User: What surface does this minibinder cover on its target, a Streptomyces DNA primase/polymerase bifunctional N-terminal domain-containing protein?

Target: MMSDPERGPGPQPPRWMPTGDESDLRPVGEWWDVIRTVEVIGLRAIDLLEEAGCQVGPVILHPESLEPRLYFLVPAGASSNWNEPDTVALGRTCHIVVPPITKTSPPGLHWRKPPSAPRVLSEREPLRRAIAKARRERRGRSPGSSRNGFH

Starting binder: MAFIDLTPVYGKGGELRFALENRNRGVYAFTEDGELLPTADGITPEELELARAAIERYKEKERRR

Co-folded model of the target and the binder:
Amino acid sequence: MMSDPERGPGPQPPRWMPTGDESDLRPVGEWWDVIRTVEVIGLRAIDLLEEAGCQVGPVILHPESLEPRLYFLVPAGASSNWNEPDTVALGRTCHIVVPPITKTSPPGLHWRKPPSAPRVLSEREPLRRAIAKARRERRGRSPGSSRNGFH
Amino acid sequence: MAFIDLTPVYGKGGELRFALENRNRGVYAFTEDGELLPTADGITPEELELARAAIERYKEKERRR
């Protein structure tokens, strides 16, 4: 019998998840670190990770801004010695805004990849490699051609 | 241009705070009154003034609505 017992009552949300329906500030470095990418690179990195069979941890998308971007939750400490161009690695020294677990669509910050059960974070090296590959693909497109992205 | 946007955050307690994201360093968080919450990254005086001005513009727009 291959039933899936976790389809009953859902697991409890992580202690760091905002309760209710409001976003909140959470310190980086306590439960996880963060790698921030521009949206187009981060979305491609998600696709590359999934194609490689790698797990993708929680990802927050902030779509309505001058620079739409993704925040990948990675293990605490993973931001140390991070040196991938065009990303920002965030550790204990700052905060981010975390949306409530139920916010999975725009407008505003929302989960592009909600936390899953069992709880999983994106691992540093697979993520770094996926970002680097996404960046190489984008560099291979001239600005004129790559800007004709699609809908 | 130090900040790429401003996000108002109410949190569980309902206390309004502002998250101003820096393009190159991370998020600076401010109280409703414009006081910078602790961060490790140095904010320059120019960035601080821009952040406070952005907060005041947001608050003025909300009062007119």

Expert: It covers several strands and adjoining loops, including target residues S23 to L25, a largely charged patch of R36, E67, R69 and Y71, and the stretch from T93 to V97. All structures and outcomes here are model predictions, untested by experiment.

User: What does A19F/E21A do?

Expert: On the binder's second strand, A19 grazes target L25 and V97, while E21 forms salt bridges with target R36 and R69 and a hydrogen bond to Y71. The mutant is computed to be highly unfavorable, with no reliable placement. Alanine cannot pair with the arginines, and phenylalanine may crowd the interface.

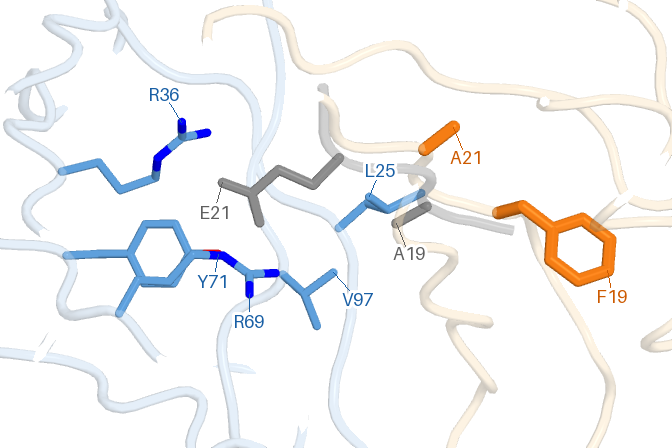
A19F/E21A overlaid on the earlier pose near target L25, R36, R69, Y71 and V97, with old side chains gray, new ones orange and target residues blue. These views use one predicted model apiece and draw its polar contacts as dashes; a bond that most other predictions lack is treated as absent in the text.

User: What about V9Y/E21D?

Expert: Binder V9, on the first strand, rests against target D24 and V97, and E21 bridges the arginines. This mutant is expected to be a weaker binder than the start, and its pose is uncertain. Aspartate keeps the charge but may lack the reach, or tyrosine may be too large.

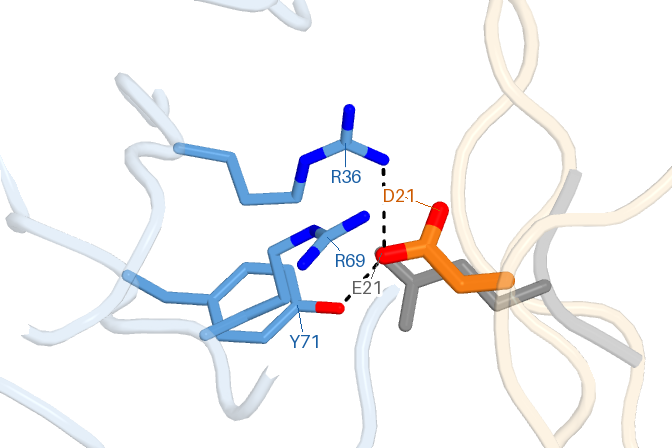
E21D beside target R36, R69 and Y71.

User: And R17W/E21Q?

Expert: Binder R17, on the second strand, pairs with target D24, so both substitutions replace salt-bridging residues. The result is inferior by the score. No dependable pose emerges, but glutamine has glutamate's length without its charge, which probably suits the arginines less.

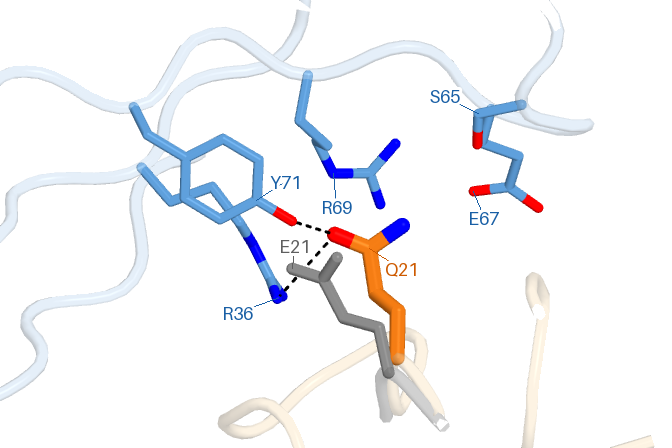
E21Q among target R36, S65, E67, R69 and Y71.

User: How does R25M/A29L fare?

Expert: Binder loop residue R25 brushes target V88 and L90, and A29, on the third strand, sits against target L25. By the model, the mutant is much less likely to bind. Its contacts cannot be read reliably; perhaps leucine overfills a space suited to alanine.

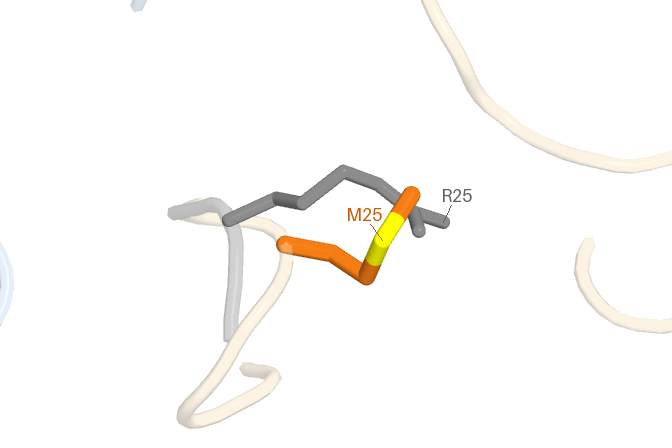
R25M overlaid on the earlier pose, with no target residue near enough to draw.

User: What happens with E21S/N22Q?

Expert: Next to binder E21 and its salt bridges, N22 has a backbone hydrogen bond with target R36. The pair is computed to be strongly unfavorable, leaving the placement unresolved. Serine is probably a poor substitute between two arginines, being short and neutral, though N22Q may contribute.

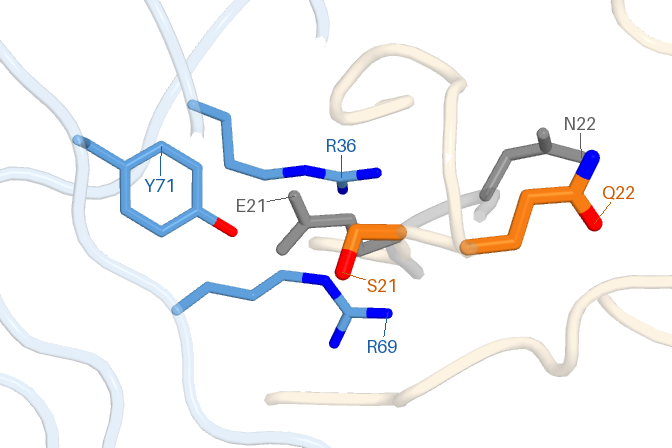
E21S/N22Q near target R36, R69 and Y71.

User: And R23F/A40S?

Expert: Both are in binder loops: R23 has a salt bridge with target E67 and a backbone hydrogen bond with R36, and A40 leans on target T93. A far weaker binder is expected, with no trustworthy pose. Losing the charge opposite E67 is a plausible cause.

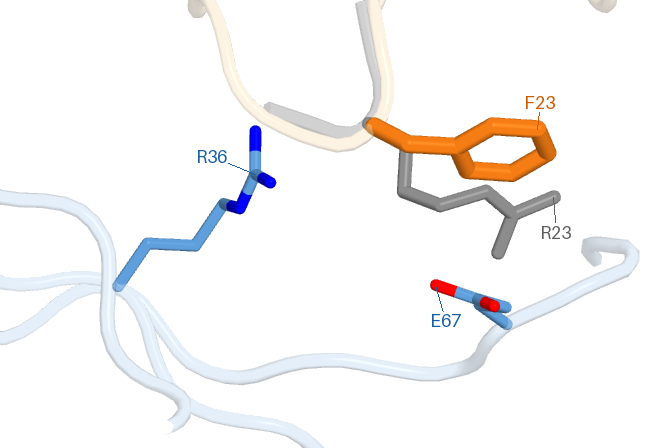
R23F overlaid on the earlier pose beside target R36 and E67.

User: What about A19P/R23F?

Expert: This replaces the same partner of target E67, along with binder A19 near target L25 and V97. It is far inferior by the score and cannot be placed with confidence. Besides the lost charge, proline lacks a backbone NH and may disrupt the strand.

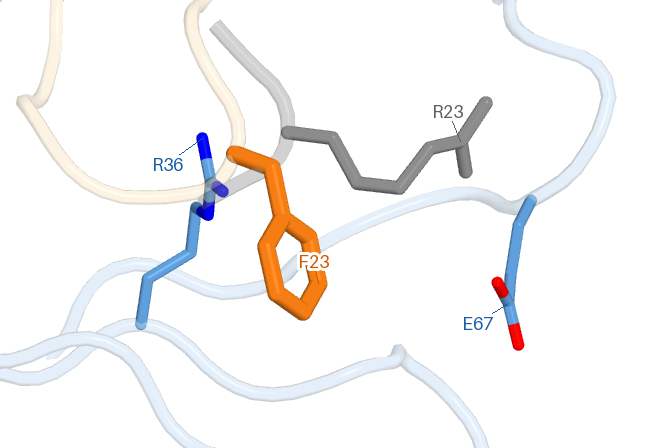
R23F with target R36 and E67.

User: What does E21Y/N22Y give?

Expert: Both original binder residues engage target R36, and E21 also reaches R69 and Y71. The mutant is less likely to bind, by the model, and its pose is unsettled. Two neutral rings presumably match this positive patch poorly.

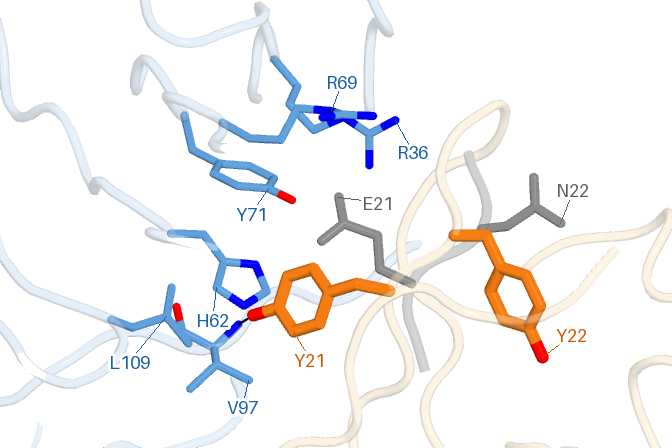
E21Y/N22Y near target R36, H62, R69 and Y71.

User: And I4F/R17E?

Expert: Binder I4, on the first strand, lies against target E67 and R69, while R17 pairs with target D24. The change is computed to be very unfavorable. Without a credible pose the cause is open: glutamate may repel D24, or phenylalanine may not fit.

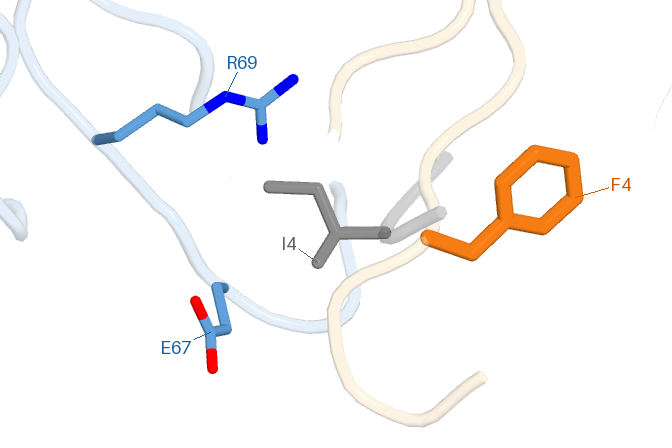
I4F overlaid on the earlier pose beside target E67 and R69.

User: What about T39P/A40S?

Expert: In this binder loop, T39 only skims target T93 and A40 rests on it. The mutant is expected to be a much stronger binder and becomes the best design so far, so both substitutions carry forward.

Binder P39 nestles against target P27, T93, C94 and H95, with a backbone hydrogen bond to H95. Binder S40 bonds backbone to backbone with T93, and A29 gains contact with H95. Proline restricts the backbone and may hold the loop in a shape that fits this stretch, though neither substitution appears alone. A40S is evidently tolerated here, which suggests R23F is the trouble in their earlier pairing.

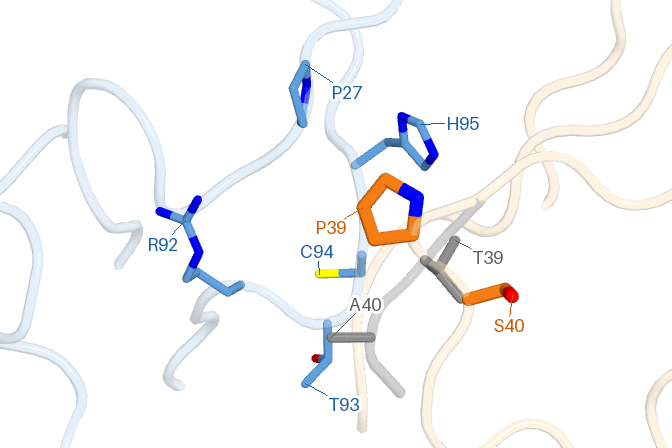
T39P/A40S near target P27, T93, C94 and H95, with the old binder overlaid on the new pose.

User: How does R25Q/Y28R do on that background?

Expert: Binder R25 lightly touches target V88, L90 and C94, and Y28, on the third strand, grazes T93. By the score, this is inferior to the best design so far. Q25 has no lasting contact, and R28 still only grazes T93. Binder V27 loses its contact with target I96, and P39 those with P27 and C94, so these peripheral residues may help position their neighbors.

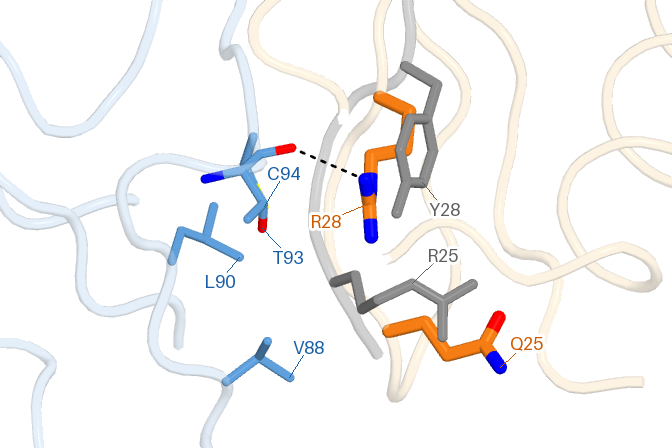
R25Q/Y28R near target V88, L90, T93 and C94.

User: And V9K/G11Y?

Expert: Binder V9 contacts target D24 and V97, and loop residue G11 bonds backbone to backbone with target S23. The model makes this mutant far less likely to bind and gives it no firm placement. Lysine may fit poorly where compact valine sits, and tyrosine may strain the loop.

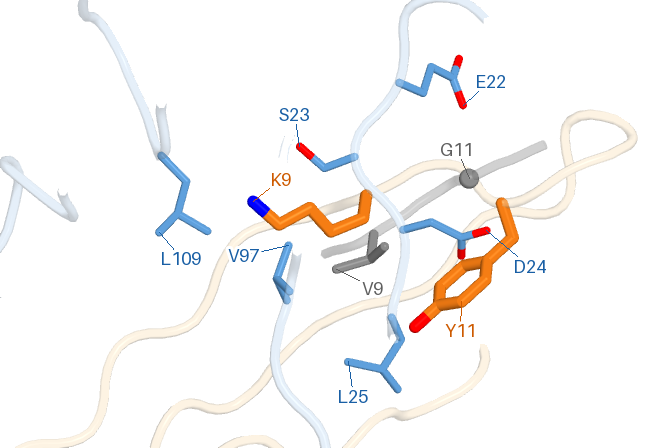
V9K/G11Y near target S23, D24, L25 and V97.

User: What does G11K/P38N do?

Expert: Binder G11 has that bond to target S23, and loop residue P38 has a backbone hydrogen bond to target H95. The pair is computed to be unfavorable. K11 forms a salt bridge with target D24 in place of the S23 bond, and N38 merely brushes target L25 and H95. Binder D5 gains a hydrogen bond to target S65, but binder V9, A29 and P39 lose contact with D24, H95 and P27, respectively. The new polar contacts apparently cannot repay the lost backbone bonds and packing.

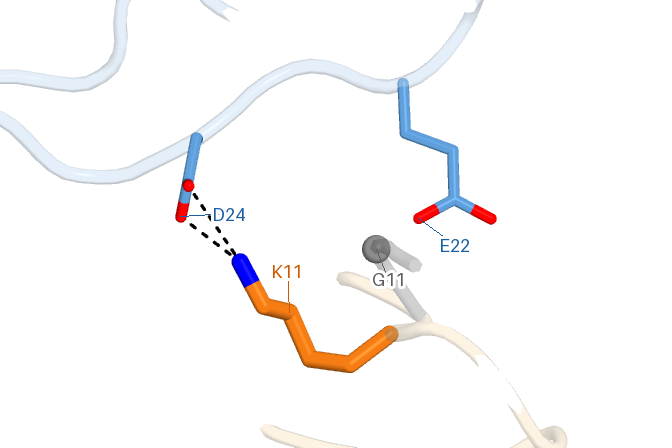
G11K beside target E22 and D24, with the old binder overlaid on the new pose.

User: What about K12R/R17Y?

Expert: Binder loop residue K12 skims target T19 and D24, while R17 pairs with D24 and lies against L25. The mutant is about level by the score and is not kept. R12 remains marginal, and Y17 retains the L25 contact without the salt bridge, suggesting that this bridge is dispensable here.

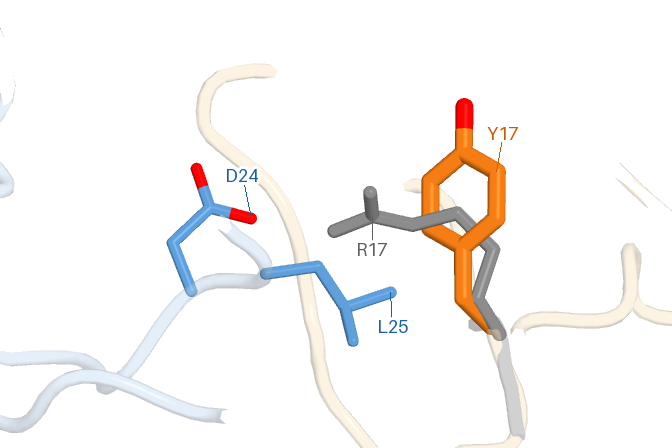
R17Y beside target D24 and L25.

User: And E21M/V27F?

Expert: Binder E21 holds target R36, R69 and Y71. V27, on the third strand, contacts target H95 and I96 and shares a backbone hydrogen bond with H95. A much weaker binder is expected. F27 keeps those contacts and adds target Y71 and V97, but M21 touches only target H62, and binder I4 loses R69. Extra nonpolar contact seemingly cannot replace the charged network, although the ring could itself be disruptive.

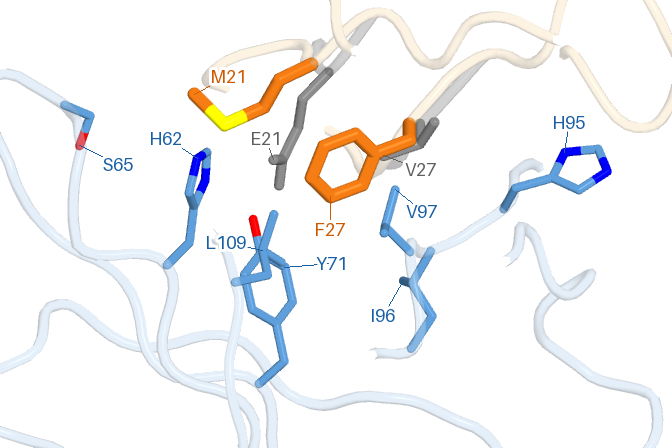
E21M/V27F near target H62, Y71, H95, I96 and V97.

User: How about A19S/G26M?

Expert: Both binder residues make only faint contact, A19 with target L25 and V97, and loop residue G26 with target R36, L90, C94 and H95. The mutant is far inferior by the score, with no reliable pose. Position 26 may lack room for a side chain, or serine may suit its nonpolar neighbors poorly.

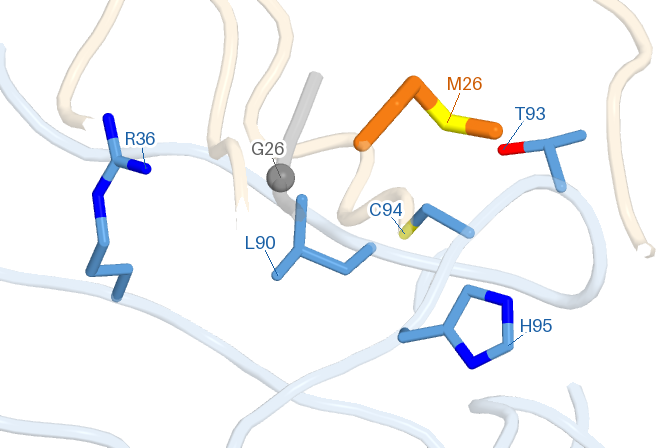
G26M overlaid on the earlier pose near target R36, L90, C94 and H95.

User: What happens with R17H/E21R?

Expert: Binder R17 meets target D24 and L25, and E21 pairs with target R36 and R69. Binding is much less likely, by the model, and the placement is uncertain. Reversing the charge at position 21 probably turns attraction into repulsion.

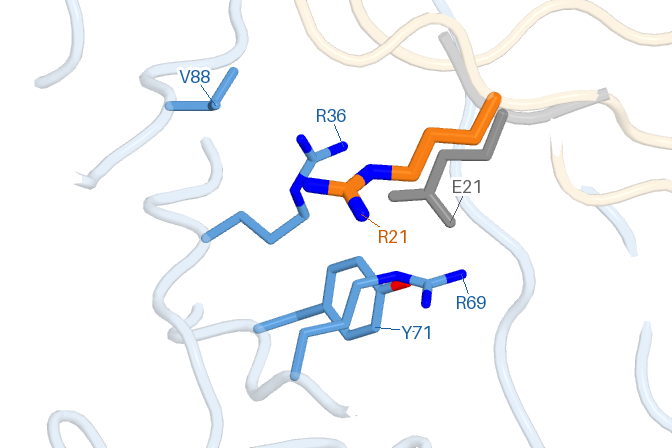
E21R overlaid on the earlier pose near target R36, R69, Y71 and V88.

User: And G26N/D41T?

Expert: Binder G26 sits just within reach of target R36, L90, C94 and H95, while loop residue D41 rests on target T93 and bonds to its backbone. This is computed to be highly unfavorable, without a dependable pose. As with G26M, the loop may need glycine's small size or flexibility, though D41T could share the blame.

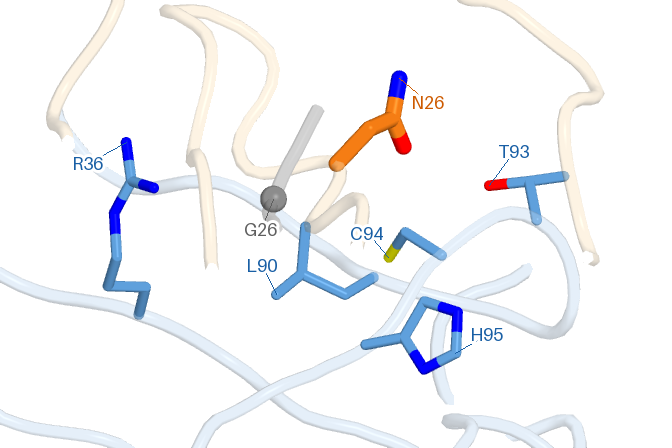
G26N overlaid on the earlier pose near target R36, L90, C94 and H95.

User: What about E15K/D41E?

Expert: Binder loop residue E15 has no persistent target contact, and D41 has its packing and backbone bond with target T93. The mutant is superior by the score, and both substitutions are kept. E41 preserves the same contacts and K15 makes no steady ones, so the contacts do not explain the gain.

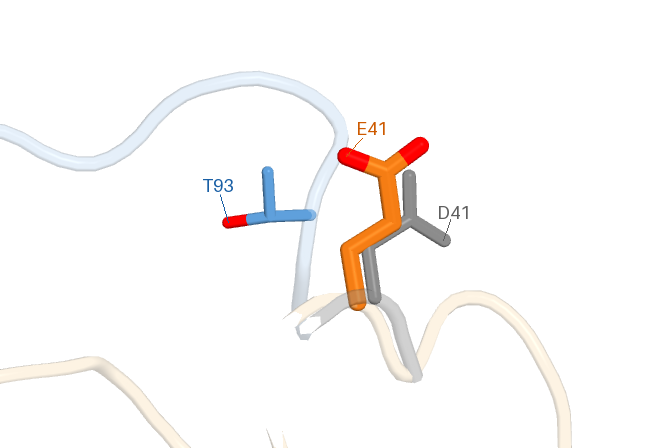
D41E beside target T93.

User: Which design is best overall?

Expert: The one carrying E15K/T39P/A40S/D41E. It is expected to be a much stronger binder than the start, and its interface is confidently predicted.

Final binder: MAFIDLTPVYGKGGKLRFALENRNRGVYAFTEDGELLPPSEGITPEELELARAAIERYKEKERRR

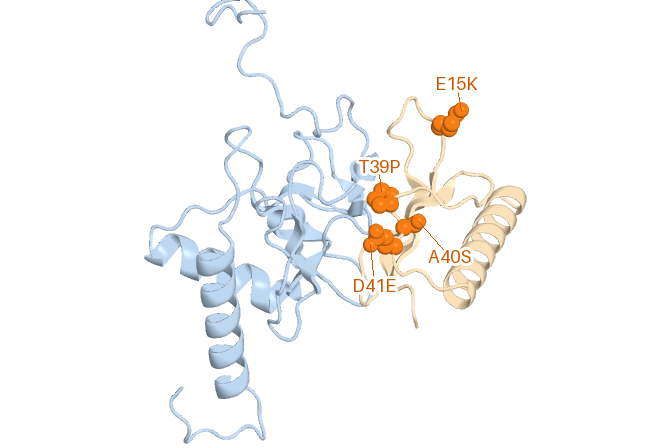
The final complex, with the target pale blue, the binder pale orange and the E15K/T39P/A40S/D41E side chains as orange spheres.

User: What does this target want from a binder?

Expert: The predictions favor glutamate at binder position 21, facing target R36, R69 and Y71. Every mutant replacing it fares worse, though each carries a second substitution. Around it, the best design retains binder I4 against target E67 and R69, acidic D5 opposite R69, and basic R23 opposite E67.

They also favor a close backbone fit along target T93 to H95, supplied by binder V27 and the loop of P38, P39, S40 and E41. Compact nonpolar residues at binder positions 9, 19 and 29 appear to suit target L25 and V97, and glycine seems preferable at 11 and 26. Binder position 17 appears to accept arginine or tyrosine against L25.

The predictions argue against shortening E21 or changing its charge, adding bulk at the small residues, and trading backbone hydrogen bonds for a new salt bridge.